Student: The target is a bacterial SWIM-type domain-containing protein: MARITLFAQSDAEEPFEVVFTREDGKLTIRCNCPEGISDRICEHKTRLASNDYLMLANPGEMRELMEAHLWVIQSPVSDLLLRLFDLQRDDKQDDRLREKIEHEIALAMKEGSLIDSP

The starting binder is a nanobody, numbered sequentially along its chain: QVQLVESGGGSVQAGGSLRLSCAASGSISFGNAAAWFRQAPGKGREGVAVINFEGYYADAVKGRFTISQDNAKNTLYLQMNSLKPEDTAMYYCAAARLLRLGAPIFDPSEYDYWGQGTQVTVSS

The two are predicted to dock like this:
């Protein structure tokens, strides 16, 4: 089991904790923000999984961010994120498709998604 | 709706300075990859500066231009010093929310979001 913990920007006194876990070839991503506790996608998981360094509360974690992102690129989560971003970029107003993709991302992050190769 | 809007262009004499700004709306973050590109008449769009935690610059502008961002204002900047007539171009702000591993960061095809541009004209 490998584990990377990153701290995400927060309006609260303490940053939110986002944990990337790689176990048995599966990637899980969890966040302790209100949306993450409810097993929904949140901007903390979404932006950190996309290698967005401006979401880091601690800039000293940049190397860890890049490693966690490598796990994401090797998993189906990256393709789902690209699909979500394509919907947002193309200004498509298909709320049902967007919600379905968001649900698929949340489920993949919670239950684990296979990583092709370390 | 996601948009990038550039400002700060204009006319200046050689040796002068300009600061370009790019405001993002919607869900755009400049935290993955954000860039300035430029296009002179009759030429292709070329990369000028990219920021992805650190700044990267085309050889023609190194030491004269500085890319930066202000997360609180969701704004990307390009500080342009010691301007030359060769810097005359339409300048475009660009952003990507997810880059592939090893993506060529100065390739315009890697960027998903684009502004309409701001003109910079440098006279002798």
């Amino acid at each position: 089991m490998a584990r990377i913990t990153l701290f995400a920007q927060s309006d609260a006194e303490e940053p939110f904790e986002v944990v990337f876990t790689r176990e048995d070839g599966k990637l899980t991503i969890r966040c302790n923000c209100p949306e993450g506790i409810s097993d929904r996608i949140c901007e903390h998981k979404t932006r950190l999984a996309s290698n967005d360094y401006l979401m880091l509360a601690n800039p000293g974690e940049m190397r860890e961010l890049m490693e966690a992102h490598l796990w994401v690129i090797q998993s189906p989560v990256s393709d789902l994120l690209l699909r979500l971003f394509d919907l947002q970029r193309d200004d498509k107003q298909d709320d049902r498709l967007r919600e379905k993709i968001e649900h698929e991302i949340a489920l993949a992050m919670k239950e684990g998604s296979l990583i092709d190769s370390p | 709706q996601v948009q990038l809007v550039e400002s700060g262009g204009g006319s200046v004499q050689a040796g002068g300075s300009l600061r370009l700004s790019c405001a993002a709306s919607g869900s755009i973050s400049f935290g993955n990859a954000a860039a300035w590109f430029r296009q002179a008449p009759g030429k292709g769009r070329e990369g000028v500066a990219v920021i992805n935690f650190e700044g990267y610059y085309a050889d023609a502008v190194k030491g004269r231009f500085t890319i930066s961002q202000d997360n609180a204002k969701n704004t990307l900047y390009l500080q342009m010093n010691s301007l030359k007539p060769e810097d005359t171009a339409m300048y475009y702000c660009a952003a990507a929310r997810l880059l592939r591993l090893g993506a060529p960061i100065f390739d315009p095809s890697e960027y998903d979001y684009w502004g309409q541009g701001t003109q910079v004209t440098v006279s002798s």

Where does it sit?

Tutor: On a mostly helical surface. Binder CDR1 meets target Arg47, Ser50, Asp52 and Tyr53, CDR2 meets Tyr53 and Met62, and the framework touches Leu54. CDR3 reaches target Ile73, Leu82, Phe85, Gln88 and Arg89. All structures and outcomes here are computed, not measured.

Student: Does changing binder Ala33 to Glu, Leu98 to Met, Phe106 to Gly and Asp107 to Ser weaken or strengthen its grip?

Tutor: It weakens the predicted grip, and no reliable pose emerges. Of these, only Leu98 in CDR3 has steady contacts, against target Ser50, Leu82 and Phe85. Methionine may fit there less well, but the other changes could disturb the loops.

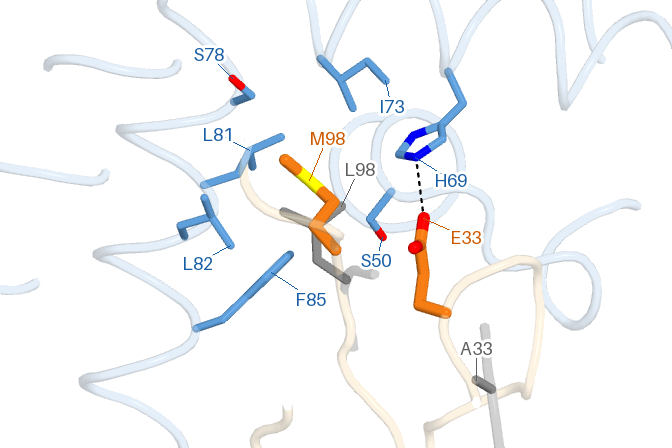
Leu98 to Met and Ala33 to Glu near target Ser50, Leu82 and Phe85, with old side chains gray, new ones orange and target residues blue. Only one of the repeated predictions is pictured each time, with dashes for its possible hydrogen bonds; some don't hold up in repeat predictions, and the text doesn't count them.

Student: True or false: with Gly31 to Gln, Asn32 to His, Arg97 to Met and Asp112 to Glu, it binds less well than the running best.

Tutor: True, far less well in the prediction, with no dependable pose. In the starting design, CDR1's Gly31 and Asn32 hydrogen-bond to the backbone of target Tyr53 and Ser50, respectively. In CDR3, Arg97 lies against target Phe85 and hydrogen-bonds to Gln88, while Asp112 forms a salt bridge with Arg89. No single change can be blamed.

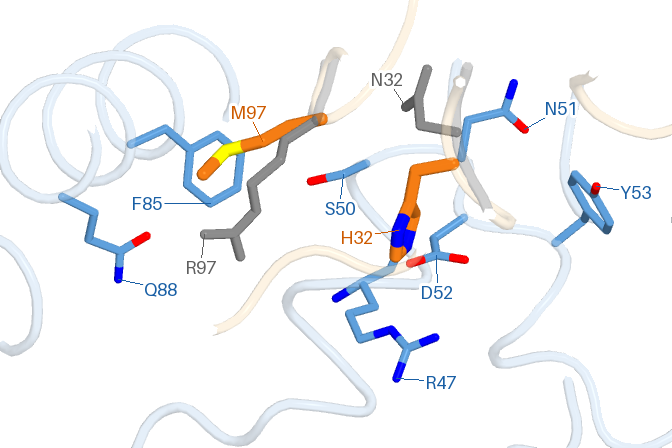
Asn32 to His and Arg97 to Met, overlaid on the earlier pose, near target Ser50, Phe85 and Gln88.

Student: Do Ser29 to Gly, Asn32 to Leu, Phe53 to Tyr and Arg97 to Gly together gain affinity?

Tutor: No, predicted affinity drops sharply and the pose is unresolved. These changes remove the side chains that hydrogen-bond to target Arg47 and Asp52 (from CDR1's Ser29), Ser50 and Gln88. They also add a hydroxyl where CDR2's Phe53 meets target Tyr53 and Met62.

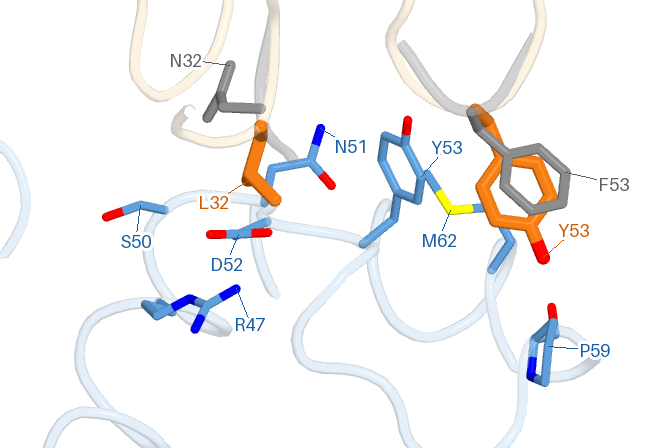
Phe53 to Tyr and Asn32 to Leu, overlaid on the earlier pose, near target Ser50, Tyr53 and Met62.

Student: Does Ser27 to Gly strengthen binding?

Tutor: Yes, modelled binding strengthens, and this becomes the running best. Ser27 in CDR1 has no steady contact, and glycine only grazes target Arg47, Asp52 and Leu54, but the pose shifts. Binder Ser29 gives up its bond to Arg47 and settles against target Tyr53 and Leu54. Binder Phe30 replaces Gly31 in bonding to Tyr53, and binder Phe53 leaves that residue. Glycine's flexibility may let the loop seat better.

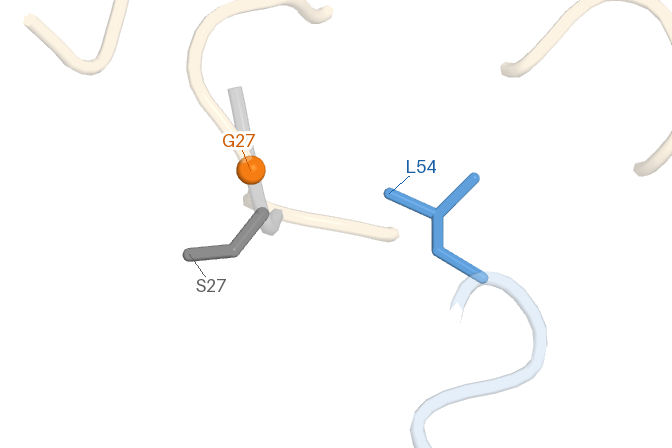
Ser27 to Gly near target Leu54, with the old binder overlaid on the new pose.

Student: If Phe30 to Tyr, Arg97 to Leu, Leu98 to Ser and Leu101 to Arg were the only differences from the running best, would binding stay the same?

Tutor: No, it is expected to fall steeply, and the pose is uncertain. Binder Leu98 now nestles among target Ser78, Leu81, Leu82 and Phe85, a largely greasy patch that small, polar serine probably fills poorly. Arg97's hydrogen bond is also forfeited, and a charge replaces Leu101, which brushes target Ile73 and Gln74.

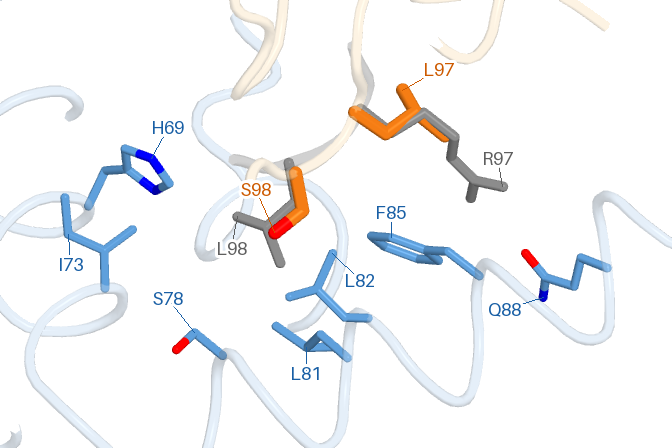
Leu98 to Ser and Arg97 to Leu, overlaid on the earlier pose, near target Leu82, Phe85 and Gln88.

Student: Does Arg97 to Trp loosen or tighten the grip?

Tutor: It greatly loosens the computed grip, leaving no trustworthy pose. Arginine offers a flexible stalk to target Phe85 and a polar tip to Gln88. A rigid, bulky tryptophan presumably cannot do both jobs.

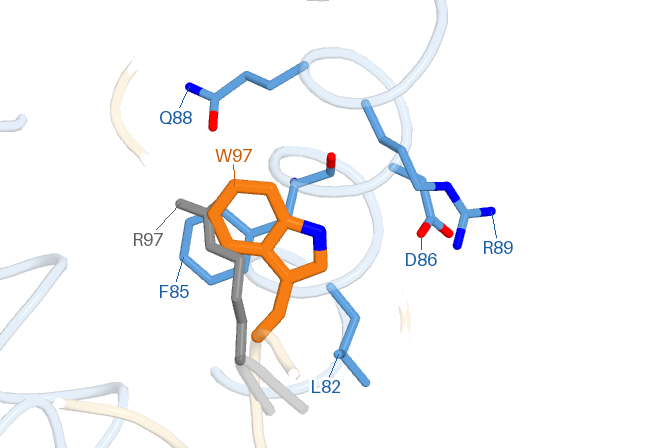
Arg97 to Trp near target Phe85, Gln88 and Arg89.

Student: True or false: with Leu98 to Gln, the binder falls behind the running best.

Tutor: True, far behind in predicted binding, with no clear pose. Glutamine is roughly leucine's size but polar, which suggests that the patch around target Leu81, Leu82 and Phe85 needs a hydrophobic partner.

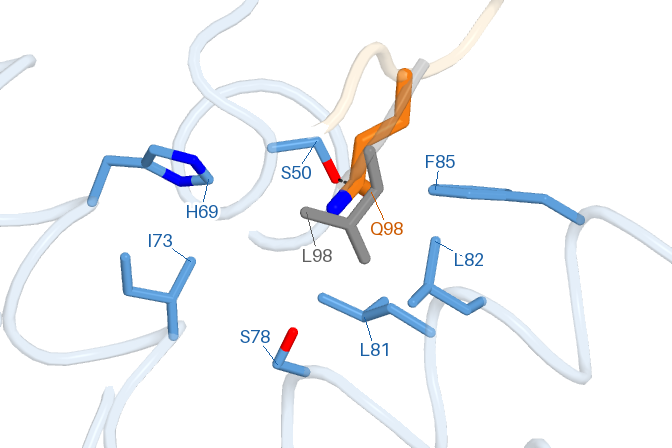
Leu98 to Gln near target Ser78, Leu81, Leu82 and Phe85.

Student: Is the combination of Ile28 to Tyr, Ser29 to Thr, Arg97 to Ser and Leu98 to Phe a gain in affinity?

Tutor: No, modelled affinity is much lower and the placement unreliable. In CDR1, Ile28 only skims target Leu54, while Ser29 bonds to Asp52. Phenylalanine keeps position 98 hydrophobic but may be too large. Arg97 is lost too, so the cause stays open.

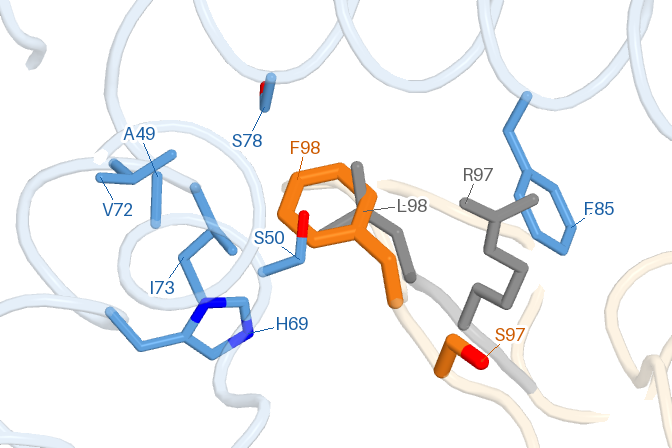
Leu98 to Phe and Arg97 to Ser near target Ser50, Ser78 and Phe85.

Student: Do Phe30 to Ile, Gly31 to Ile, Asn32 to Tyr and Leu101 to Asp strengthen binding?

Tutor: No, predicted binding gets far weaker, without a settled pose. In the running best, binder residues 30 and 31 use their backbones to bond to target Tyr53 and Asn51, and Asn32 bonds to Ser50 and His69. Extra bulk at 31 and 32 could obstruct that close approach, though a charge near target Ile73 might also hurt.

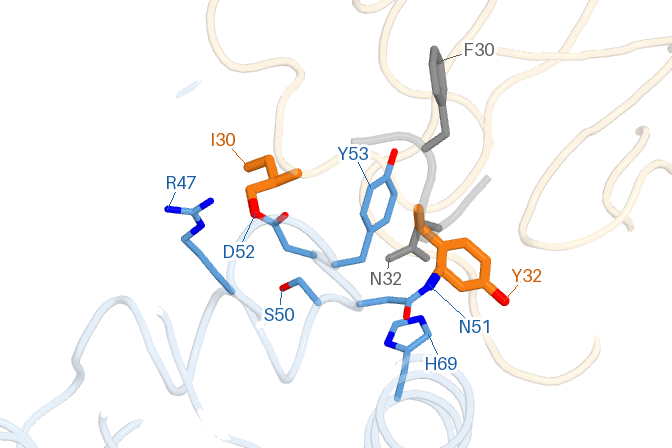
Asn32 to Tyr and Phe30 to Ile near target Ser50, Tyr53 and His69.

Student: With only Arg100 to Gln, would binding remain the same?

Tutor: No, it is predicted to decrease. Arg100 in CDR3 rests on target Leu82, whereas the shorter glutamine just brushes Ile73. The pose shifts: binder Ser29 and Phe30 lose their hold on target Tyr53, and Ser29 leaves Leu54. Some starting contacts return, including Gly31's bond to Tyr53. Arginine's reach may help steady the more favorable pose.

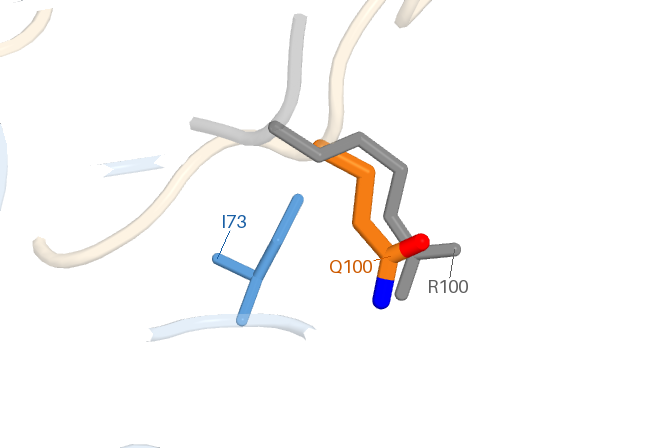
Arg100 to Gln near target Ile73, with the old binder overlaid on the new pose.

Student: Does Arg97 to Lys weaken or strengthen the grip?

Tutor: It weakens the modelled grip severely, and no convincing pose remains. Lysine keeps the charge, so charge alone seems insufficient. Arginine's flat, multi-donor tip probably suits target Phe85 and Gln88 better.

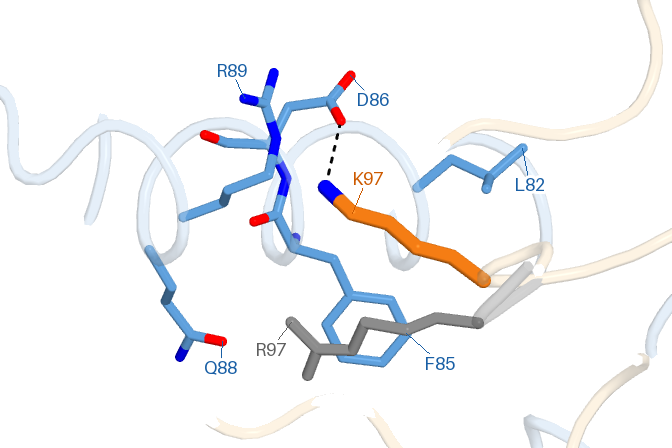
Arg97 to Lys near target Phe85, Asp86 and Gln88.

Student: True or false: Gly31 to Asn makes it bind less well than the running best.

Tutor: True, much less well by prediction, with the pose in doubt. Gly31 bonds to target Asn51 through its backbone. A side chain may crowd that spot or restrict the loop's shape, which also fits the earlier designs carrying glutamine or isoleucine here.

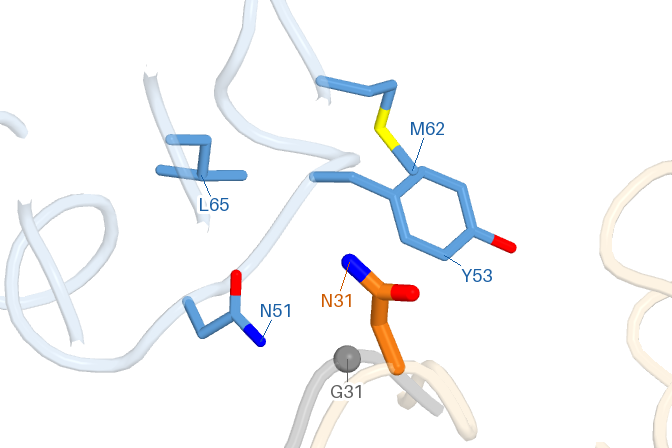
Gly31 to Asn near target Asn51, Tyr53 and Met62.

Student: Is Arg97 to Tyr a gain-of-affinity substitution?

Tutor: No, it reduces predicted affinity, though it keeps a defined pose. Tyrosine lies against target Leu82, Phe85 and Asp86, hydrogen-bonding to Asp86 instead of Gln88. CDR1 slips back toward its starting contacts, losing Ser29's packing and Phe30's bond to target Tyr53. Combining a flat surface with a reachable polar partner may be why it fares better than tryptophan or lysine.

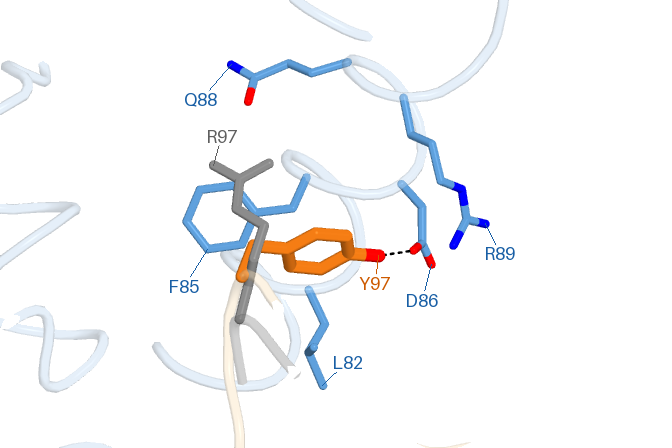
Arg97 to Tyr near target Leu82, Phe85 and Asp86.

Student: Does Asn32 to Gly strengthen binding?

Tutor: Yes, computed binding strengthens greatly, making this the running best. Asparagine's hydrogen bonds to target Ser50 and His69 disappear, and glycine makes only glancing contact with Ser50 and Asn51. The contacts don't explain the gain. Perhaps the loop benefits more from room or flexibility than from those bonds.

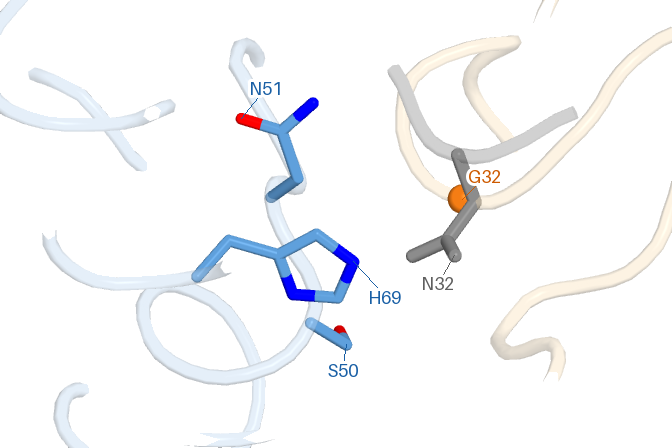
Asn32 to Gly near target Ser50, Asn51 and His69.

Student: If Ile28 to Val, Gly32 to Leu, Phe53 to Tyr and Tyr113 to Asn were the only differences, would binding hold steady?

Tutor: No, it is expected to drop a long way, with no credible pose. Leucine puts bulk back at 32. Binder Phe53, by now against target His69, Leu70 and Ile73, gains a polar hydroxyl, and CDR3 loses the Tyr113 ring that rests on target Arg89. Any of these could contribute.

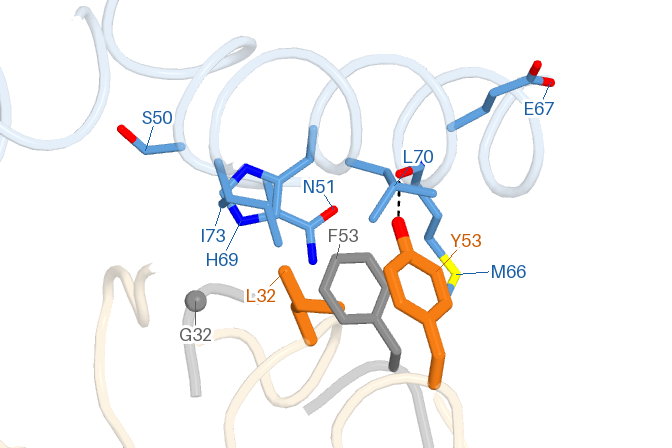
Phe53 to Tyr and Gly32 to Leu near target Ser50, His69, Leu70 and Ile73.

Student: Do Asn52 to Phe, Phe53 to Val, Glu110 to Val and Asp112 to Glu weaken or strengthen the grip?

Tutor: They strengthen the predicted grip, and all are carried forward. In CDR2, Asn52 has no steady contact, but phenylalanine there lies on target Ile73, while Val53 keeps contact with Leu70. Binder Leu101 also presses onto Ile73. Glu112 retains the salt bridge to target Arg89 without aspartate's closeness to the like-charged Asp86. Position 110 in CDR3 has no lasting contact either way. Better hydrophobic coverage and less repulsion are plausible reasons, but neither is isolated.

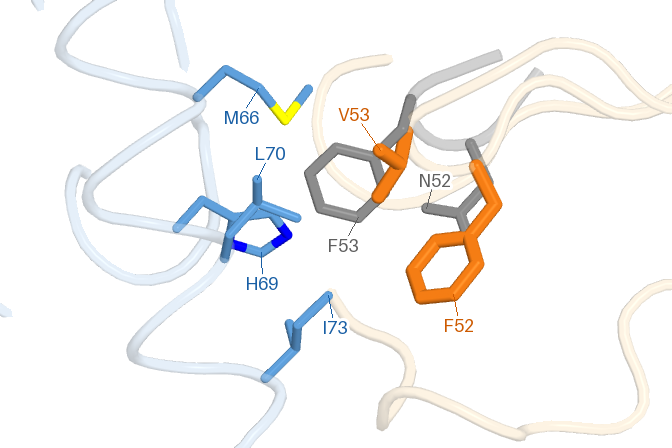
Phe53 to Val and Asn52 to Phe near target His69, Leu70 and Ile73.

Student: Which design is best overall?

Tutor: That last one, which also keeps Ser27 to Gly and Asn32 to Gly. Its interface is confidently modelled, and its predicted binding is far better than the start's: QVQLVESGGGSVQAGGSLRLSCAASGGISFGGAAAWFRQAPGKGREGVAVIFVEGYYADAVKGRFTISQDNAKNTLYLQMNSLKPEDTAMYYCAAARLLRLGAPIFDPSVYEYWGQGTQVTVSS

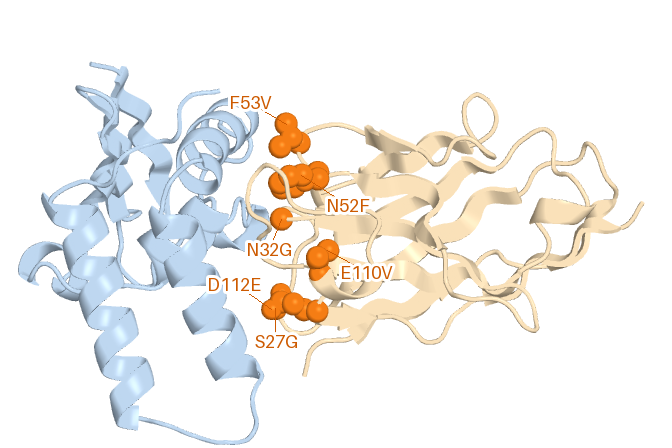
The final complex, target pale blue and binder pale orange, with side chains that differ from the start as orange spheres.

Student: What does this target want from a binder?

Tutor: The predictions favor a compact, flexible CDR1, with glycine at 27, 31 and 32. Binder Ser29 bonds to target Asp52, the backbones of 30 and 31 bond to Tyr53 and Asn51, and framework Asn71 and Asn74 also meet Tyr53.

They favor hydrophobic side chains along the helices: binder Leu98 against target Leu81, Leu82 and Phe85, Phe52 and Leu101 on Ile73, and Val53 on Leu70. Arginine is preferred at 97, for target Phe85 and Gln88, despite the nearby positive Arg89. Arginine also beats glutamine at 100, and an acidic residue at 112 pairs with Arg89.

They argue against bulk at 31 or 32, a polar residue at 98, and replacing Arg97, even with lysine.